Researcher: The target is a GIY-YIG domain-containing protein from Lysobacter: MPTTPYMVYFLADLRTGPYVIGVGGLRADVMREVKETTRRICAADDSYLPAFCLVWFERMPTHSGARARAAQIRRWPHRWQRRLIESVNPDWWERSQMETGFPREFWQAVPETLPPPKR

The starting minibinder is: GLEEIIYEILYSLALKKVGGDKRKARKLARKIARDVYRGVKRAEKGRFDFLVLKAIINEVLKKYKVKISFDSFNEHVQLLFAEIRALRAQ

Here is the predicted structure of the unmutated complex.
Amino acid sequence: MPTTPYMVYFLADLRTGPYVIGVGGLRADVMREVKETTRRICAADDSYLPAFCLVWFERMPTHSGARARAAQIRRWPHRWQRRLIESVNPDWWERSQMETGFPREFWQAVPETLPPPKR
Amino acid sequence: GLEEIIYEILYSLALKKVGGDKRKARKLARKIARDVYRGVKRAEKGRFDFLVLKAIINEVLKKYKVKISFDSFNEHVQLLFAEIRALRAQ
């Protein structure tokens, strides 16, 4: 699919991390990975029930570019990763449904650009 | 107020859990709504975001052994988070 974008994305259960940083070629691949990651953790520890959310993504024109970006981000301190997420998603909305047609008004509450922090 | 909104949003999950028994569903949904409401009120003392609400609801559904798909869970959390934000903006 020449028009299918590649993504670097973050999965989070808690704001404080740790985060799962992934690379996906298709929207459906990202959705499948979110579901499989959650299922895998729940199957391994039935006393722990995380609900990983796709909280951030960046579209890339090539797979190799996405991999390079992910590698760069993985080297950052966790607070820098958190700041990156909050720059466009300060309320930590789950965003995978934007990719599957969730009503647009919910995603209109998640700004496309970083708003100033409220004081 | 908010506890009643939580009840209304999450009622269908309770109904499914008890196999369509409306009396049992009302009782279960009341317990769920009260626990979620109490969790929200405690959490509002600090930073309150989508992941905090998600964690509260997830823990309460686990307590009452309510099973739910990933997509349905996220839809319910998103609806409730939008309502809480709307109430806080008043």

Modeller: All structures and binding outcomes here are predictions, with no measurements behind them.

Researcher: With that binder as the template, would asparagine in place of Phe50 leave binding unaffected?

Modeller: No, predicted binding drops. On binder helix 3, Phe50 lies against target Trp92, Trp93 and Glu94. Asparagine keeps the backbone hydrogen bond to target Asp91 and adds one to Trp92, but loses Glu94, suggesting that it covers this patch less well.

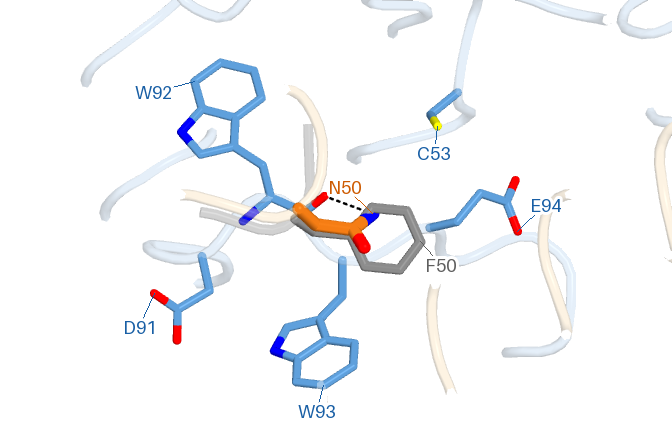
Asparagine (orange) in place of Phe50 (gray), with target Asp91, Trp92, Trp93 and Glu94 in blue. Each close-up shows one of several predicted models, with close polar atoms joined by dashes; a bond that most other predictions lack is treated as absent in the text.

Researcher: Predict how isoleucine in place of Asp49 affects complex formation.

Modeller: It is predicted to be strongly disfavoured. Asp49, in a binder loop, rests against target Asp91 and Trp92. The variant has no reliable bound arrangement, so contacts cannot explain the loss.

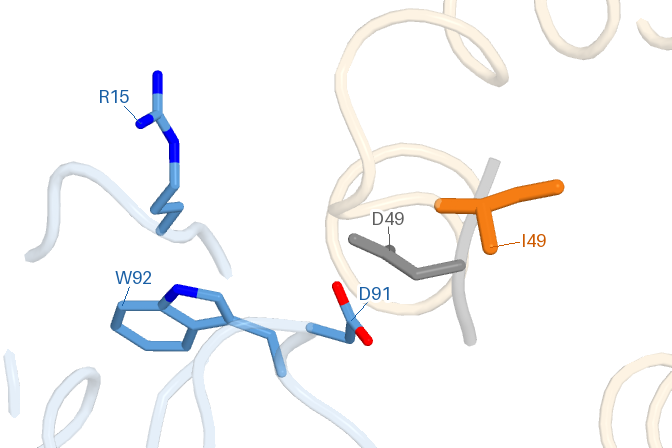
Isoleucine in place of Asp49, with target Arg15, Asp91 and Trp92.

Researcher: Alanine in place of Lys54: keep or toss?

Modeller: Toss; predicted binding worsens. From helix 3, Lys54 forms a salt bridge with target Asp13 and hydrogen bonds to the backbone of Asp13 and Ala51. Alanine, short and uncharged, makes no lasting contact.

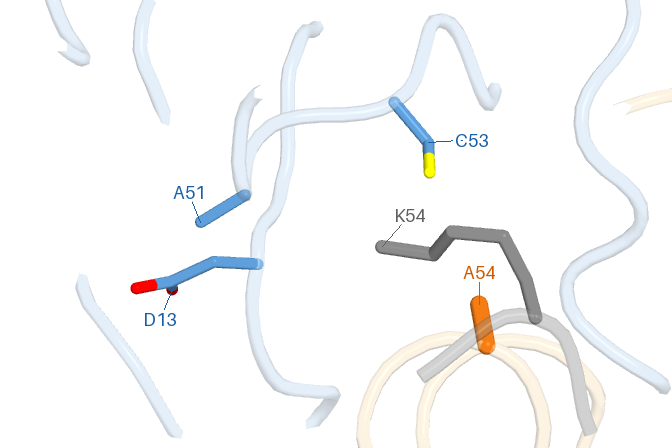
Alanine in place of Lys54, with target Asp13, Ala51 and Cys53.

Researcher: Does isoleucine in place of Phe81 improve or worsen binding?

Modeller: It greatly worsens predicted binding. Phe81, on helix 4, spans target Asp91 and Trp93, whereas isoleucine reaches only Trp93. A flat ring probably fits this loop better than a branched chain.

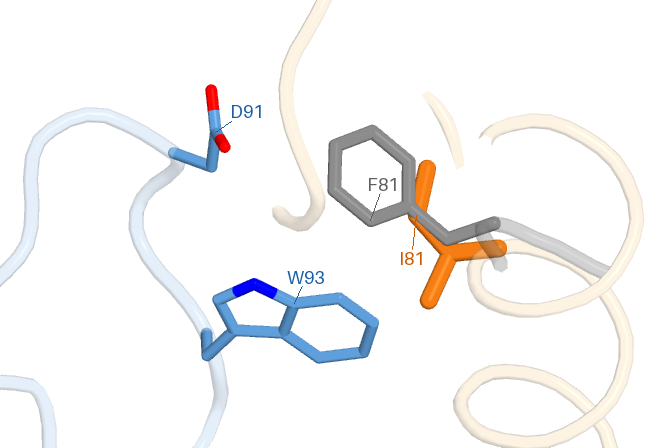
Isoleucine in place of Phe81, with target Asp91 and Trp93.

Researcher: Would you keep a variant with glutamate in place of Asp49, tryptophan in place of Phe50 and proline in place of Glu75?

Modeller: Drop it; modelled binding suffers badly. No dependable complex emerges. Larger side chains might crowd target Asp91 and Trp92, and although Glu75 has no stable target partner, proline could distort helix 4. This trial cannot separate those effects.

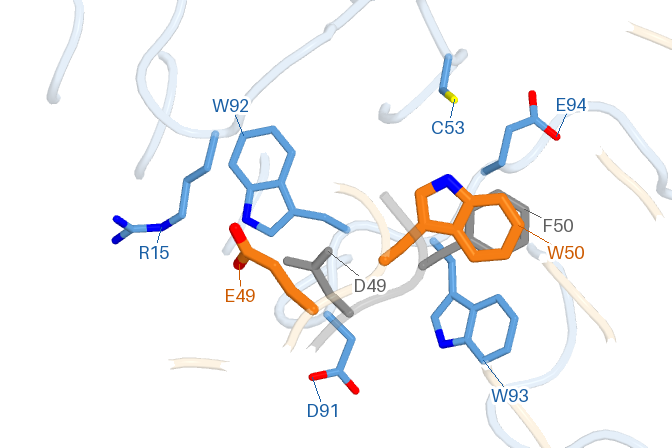
Tryptophan in place of Phe50 and glutamate in place of Asp49, with target Asp91, Trp92 and Trp93.

Researcher: Take histidine in place of Phe50, lysine in place of Asn74 and arginine in place of Glu75. Improvement or regression?

Modeller: Neither; it is predicted on par with the template. His50 loses target Glu94, while Lys74 forms a salt bridge with it and a hydrogen bond to the backbone of target Phe52. Arg75 finds no regular partner. Gains at 74 may offset a loss at 50.

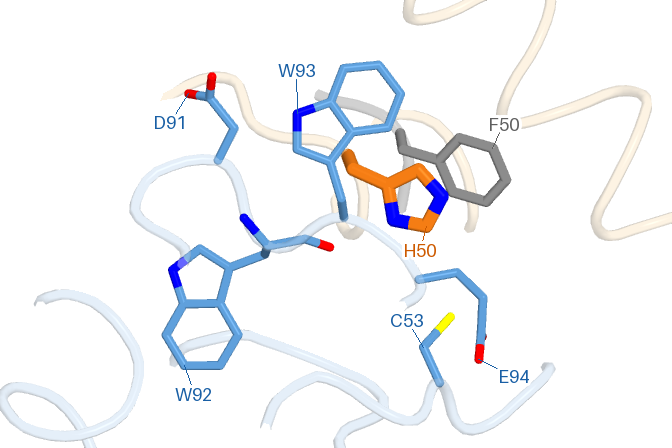
Histidine in place of Phe50, with target Asp91, Trp92, Trp93 and Glu94.

Researcher: Is it true that arginine in place of Asn58 leaves binding unaffected?

Modeller: No, predicted binding rises, and this becomes the template. Asn58, on helix 3, only hydrogen bonds to the backbone of target Leu49. Arginine keeps that bond, reaches target Pro50 and Ala51, and forms a salt bridge with Asp45. Its length and charge appear to suit this loop.

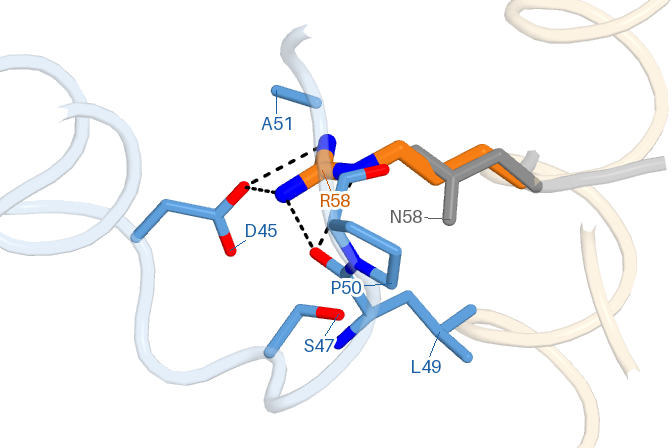
Arginine in place of Asn58, with target Asp45, Leu49, Pro50 and Ala51.

Researcher: Predict the outcome of isoleucine in place of Leu51, alanine in place of Lys54 and alanine in place of Lys62.

Modeller: Complex formation is predicted to be heavily disfavoured. In the template, Leu51 nestles among target Leu14, Cys53, Val55 and Trp92, while Lys54 and Lys62 pair with target Asp13 and Asp45. The variant cannot be placed reliably, leaving each change's share unclear.

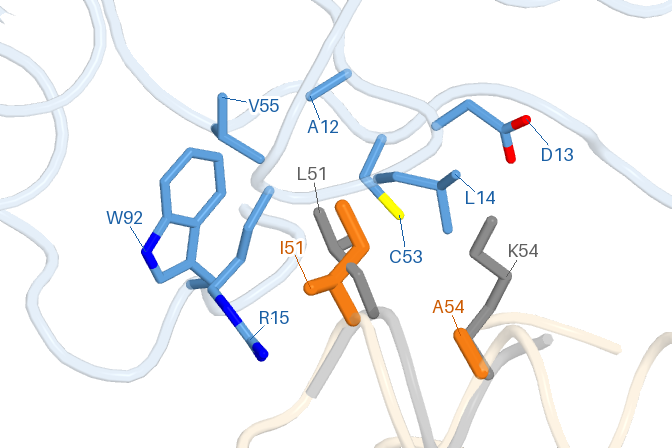
Isoleucine in place of Leu51 and alanine in place of Lys54, with target Asp13, Leu14, Cys53 and Trp92.

Researcher: Alanine in place of Ile68: keep or toss?

Modeller: Keep it as the new template; computed binding improves. Ile68, in a binder loop, presses on target Leu49, while alanine only grazes Tyr48 and Leu49. Binder Phe70 now meets target Ser96, and binder Asp71 hydrogen bonds to target Gln97. Removing bulk may let helix 4 settle differently.

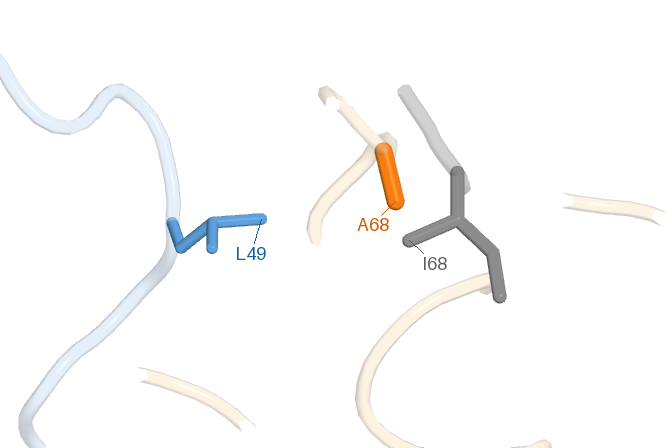
Alanine in place of Ile68, with target Leu49.

Researcher: Can you tell me whether leucine in place of Phe81 improves or worsens binding?

Modeller: It is predicted to worsen it. Like isoleucine, leucine retains target Trp93 but loses Asp91, so hydrophobicity alone seems a poor substitute for the ring.

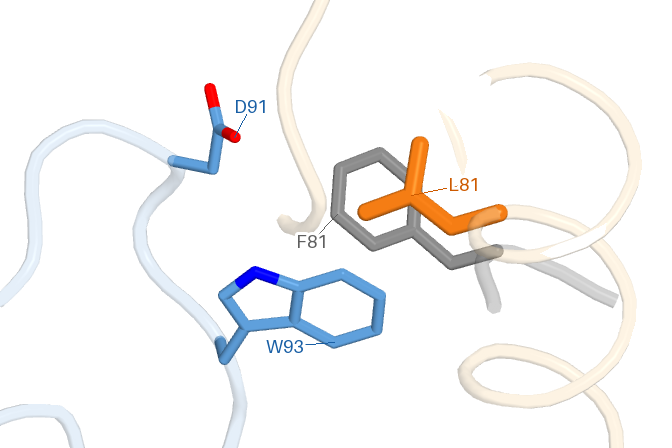
Leucine in place of Phe81, with target Asp91 and Trp93.

Researcher: Would you keep or drop alanine in place of Lys54, with tyrosine in place of Phe70 and serine in place of Gln78?

Modeller: Either way; predicted binding hardly shifts, so the template stays. The Lys54 contacts vanish, as does Gln78's hydrogen bond to target Glu94. Tyr70, however, gains packing against target Met31, Val34 and Cys53, plus hydrogen bonds to Glu94 and the Leu54 backbone, which may compensate.

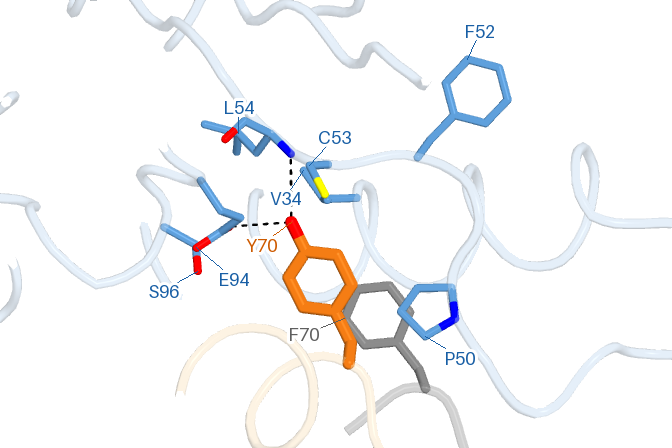
Tyrosine in place of Phe70, with target Val34, Pro50, Cys53, Leu54 and Glu94.

Researcher: Is alanine in place of Lys54, with arginine in place of Phe70 and lysine in place of Arg85, an improvement or a regression?

Modeller: A large predicted regression. Lys85 preserves the salt bridge to target Asp91, but the Lys54 contacts disappear. Arg70 stays on target Pro50 and bonds to the Phe52 backbone, apparently too little to compensate. Binder Arg58 also loses its hydrogen bond to target Leu49.

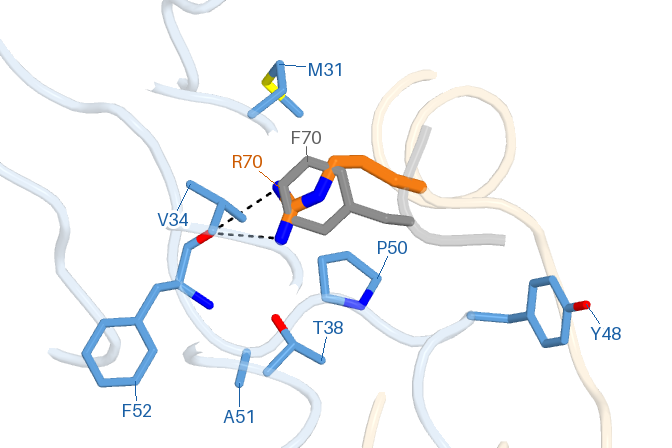
Arginine in place of Phe70, with target Met31, Val34, Pro50 and Phe52.

Researcher: Would glutamine in place of Lys54, phenylalanine in place of Lys67 and methionine in place of Asn74 leave binding unaffected?

Modeller: No, expected binding drops sharply. Gln54 keeps the hydrogen bonds to the target backbone but lacks the salt bridge to Asp13. Phe67 still touches target Tyr48, and Met74 adds target Cys53. Binder Arg58 and Asp71 also lose hydrogen bonds, so the missing charge may be only part of the cause.

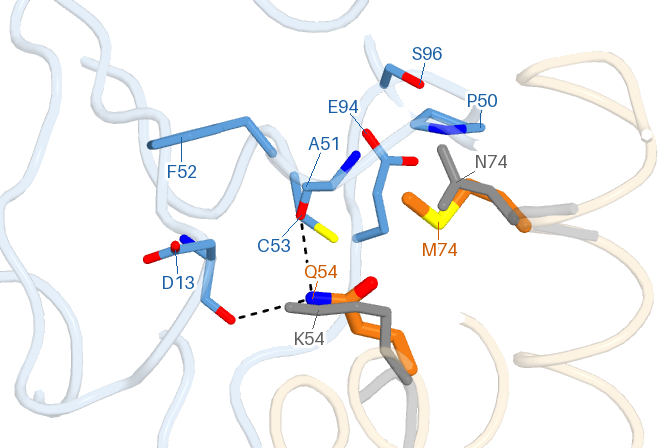
Glutamine in place of Lys54 and methionine in place of Asn74, with target Asp13, Ala51, Cys53 and Glu94.

Researcher: Predict the effect of phenylalanine in place of Arg58, valine in place of Leu61 and threonine in place of Asn74.

Modeller: Complex formation is predicted to be disfavoured. Phe58 lies along target Tyr48, Leu49 and Pro50 but cannot pair with Asp45. The shorter Val61 loses target Leu49, while Thr74 stays against target Glu94. Either loss could contribute.

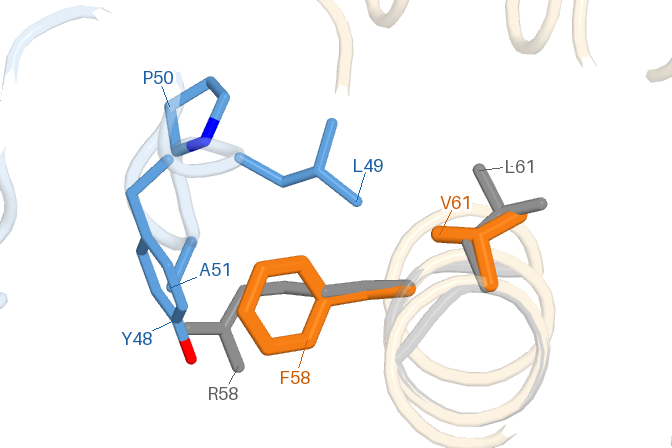
Phenylalanine in place of Arg58 and valine in place of Leu61, with the old binder overlaid on the new pose beside target Tyr48, Leu49 and Pro50.

Researcher: Leucine in place of Arg58: keep or toss?

Modeller: Toss; modelled binding weakens. Leucine preserves packing against target Leu49 and Ala51 but gives up the Asp45 salt bridge and the Leu49 hydrogen bond. That suggests arginine's charged tip matters.

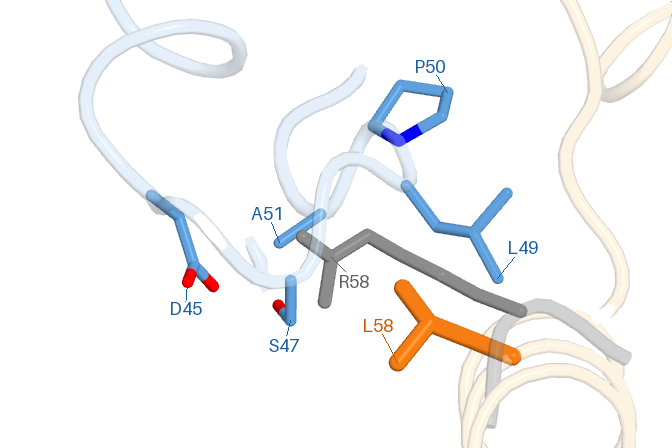
Leucine in place of Arg58, with target Asp45, Leu49 and Ala51.

Researcher: Do isoleucine in place of Asn74, threonine in place of Ala82 and lysine in place of Arg85 improve or worsen binding?

Modeller: They improve predicted binding and join the template. Asn74 touches only target Glu94, whereas Ile74 also reaches Pro50 and Gln97. Thr82, like alanine, just brushes target Trp93, and Lys85 maintains the salt bridge to target Asp91. Broader packing at 74 is plausible as the cause, but this trial does not isolate it.

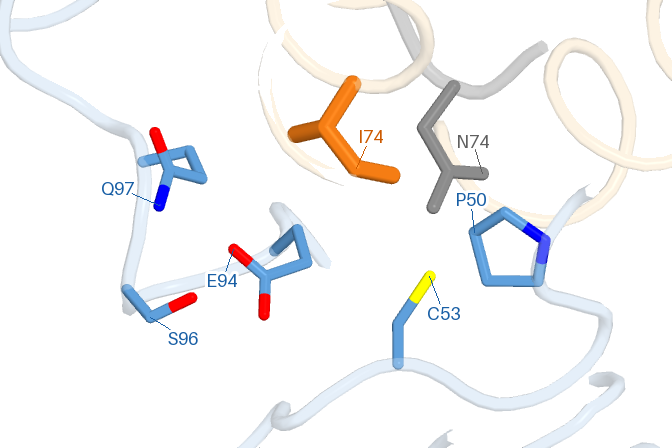
Isoleucine in place of Asn74, with target Pro50, Glu94 and Gln97.

Researcher: Which design is best overall?

Modeller: The one carrying Arg58, Ala68, Ile74, Thr82 and Lys85, predicted to bind far better than the start: GLEEIIYEILYSLALKKVGGDKRKARKLARKIARDVYRGVKRAEKGRFDFLVLKAIIREVLKKYKVKASFDSFIEHVQLLFTEIKALRAQ

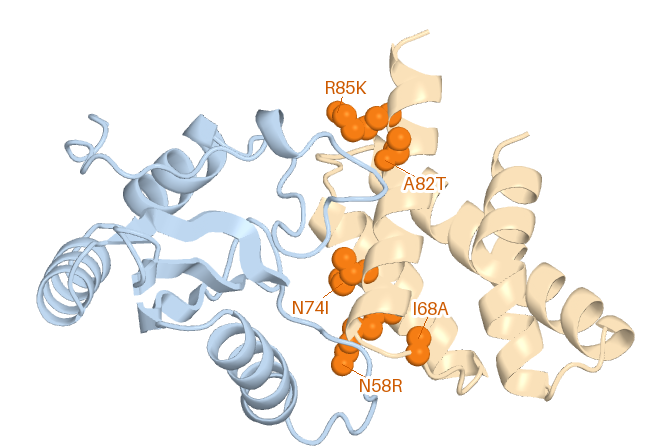
The whole final complex, with the target pale blue, the binder pale orange and side chains that differ from the start as orange spheres.

Researcher: What does this target want from a binder?

Modeller: The predictions favour long, positive side chains facing its acidic loop residues: binder Lys54 at target Asp13, Arg58 and Lys62 at target Asp45, and lysine or arginine at 85 beside target Asp91. They also favour the binder's Phe50 and Phe81 rings against the target loop bearing Trp92 and Trp93. In the best design, binder Leu51, Phe70 and Ile74 supply further hydrophobic packing, while its loops carry aspartate at 49 and a small alanine at 68.

On the binder, the predictions argue against isoleucine at 49, asparagine at 50, branched aliphatic residues at 81 and hydrophobic replacements for Arg58. Removing the charge at 54 is also best avoided, since only the variant that also carries Tyr70 and Ser78 holds level without it.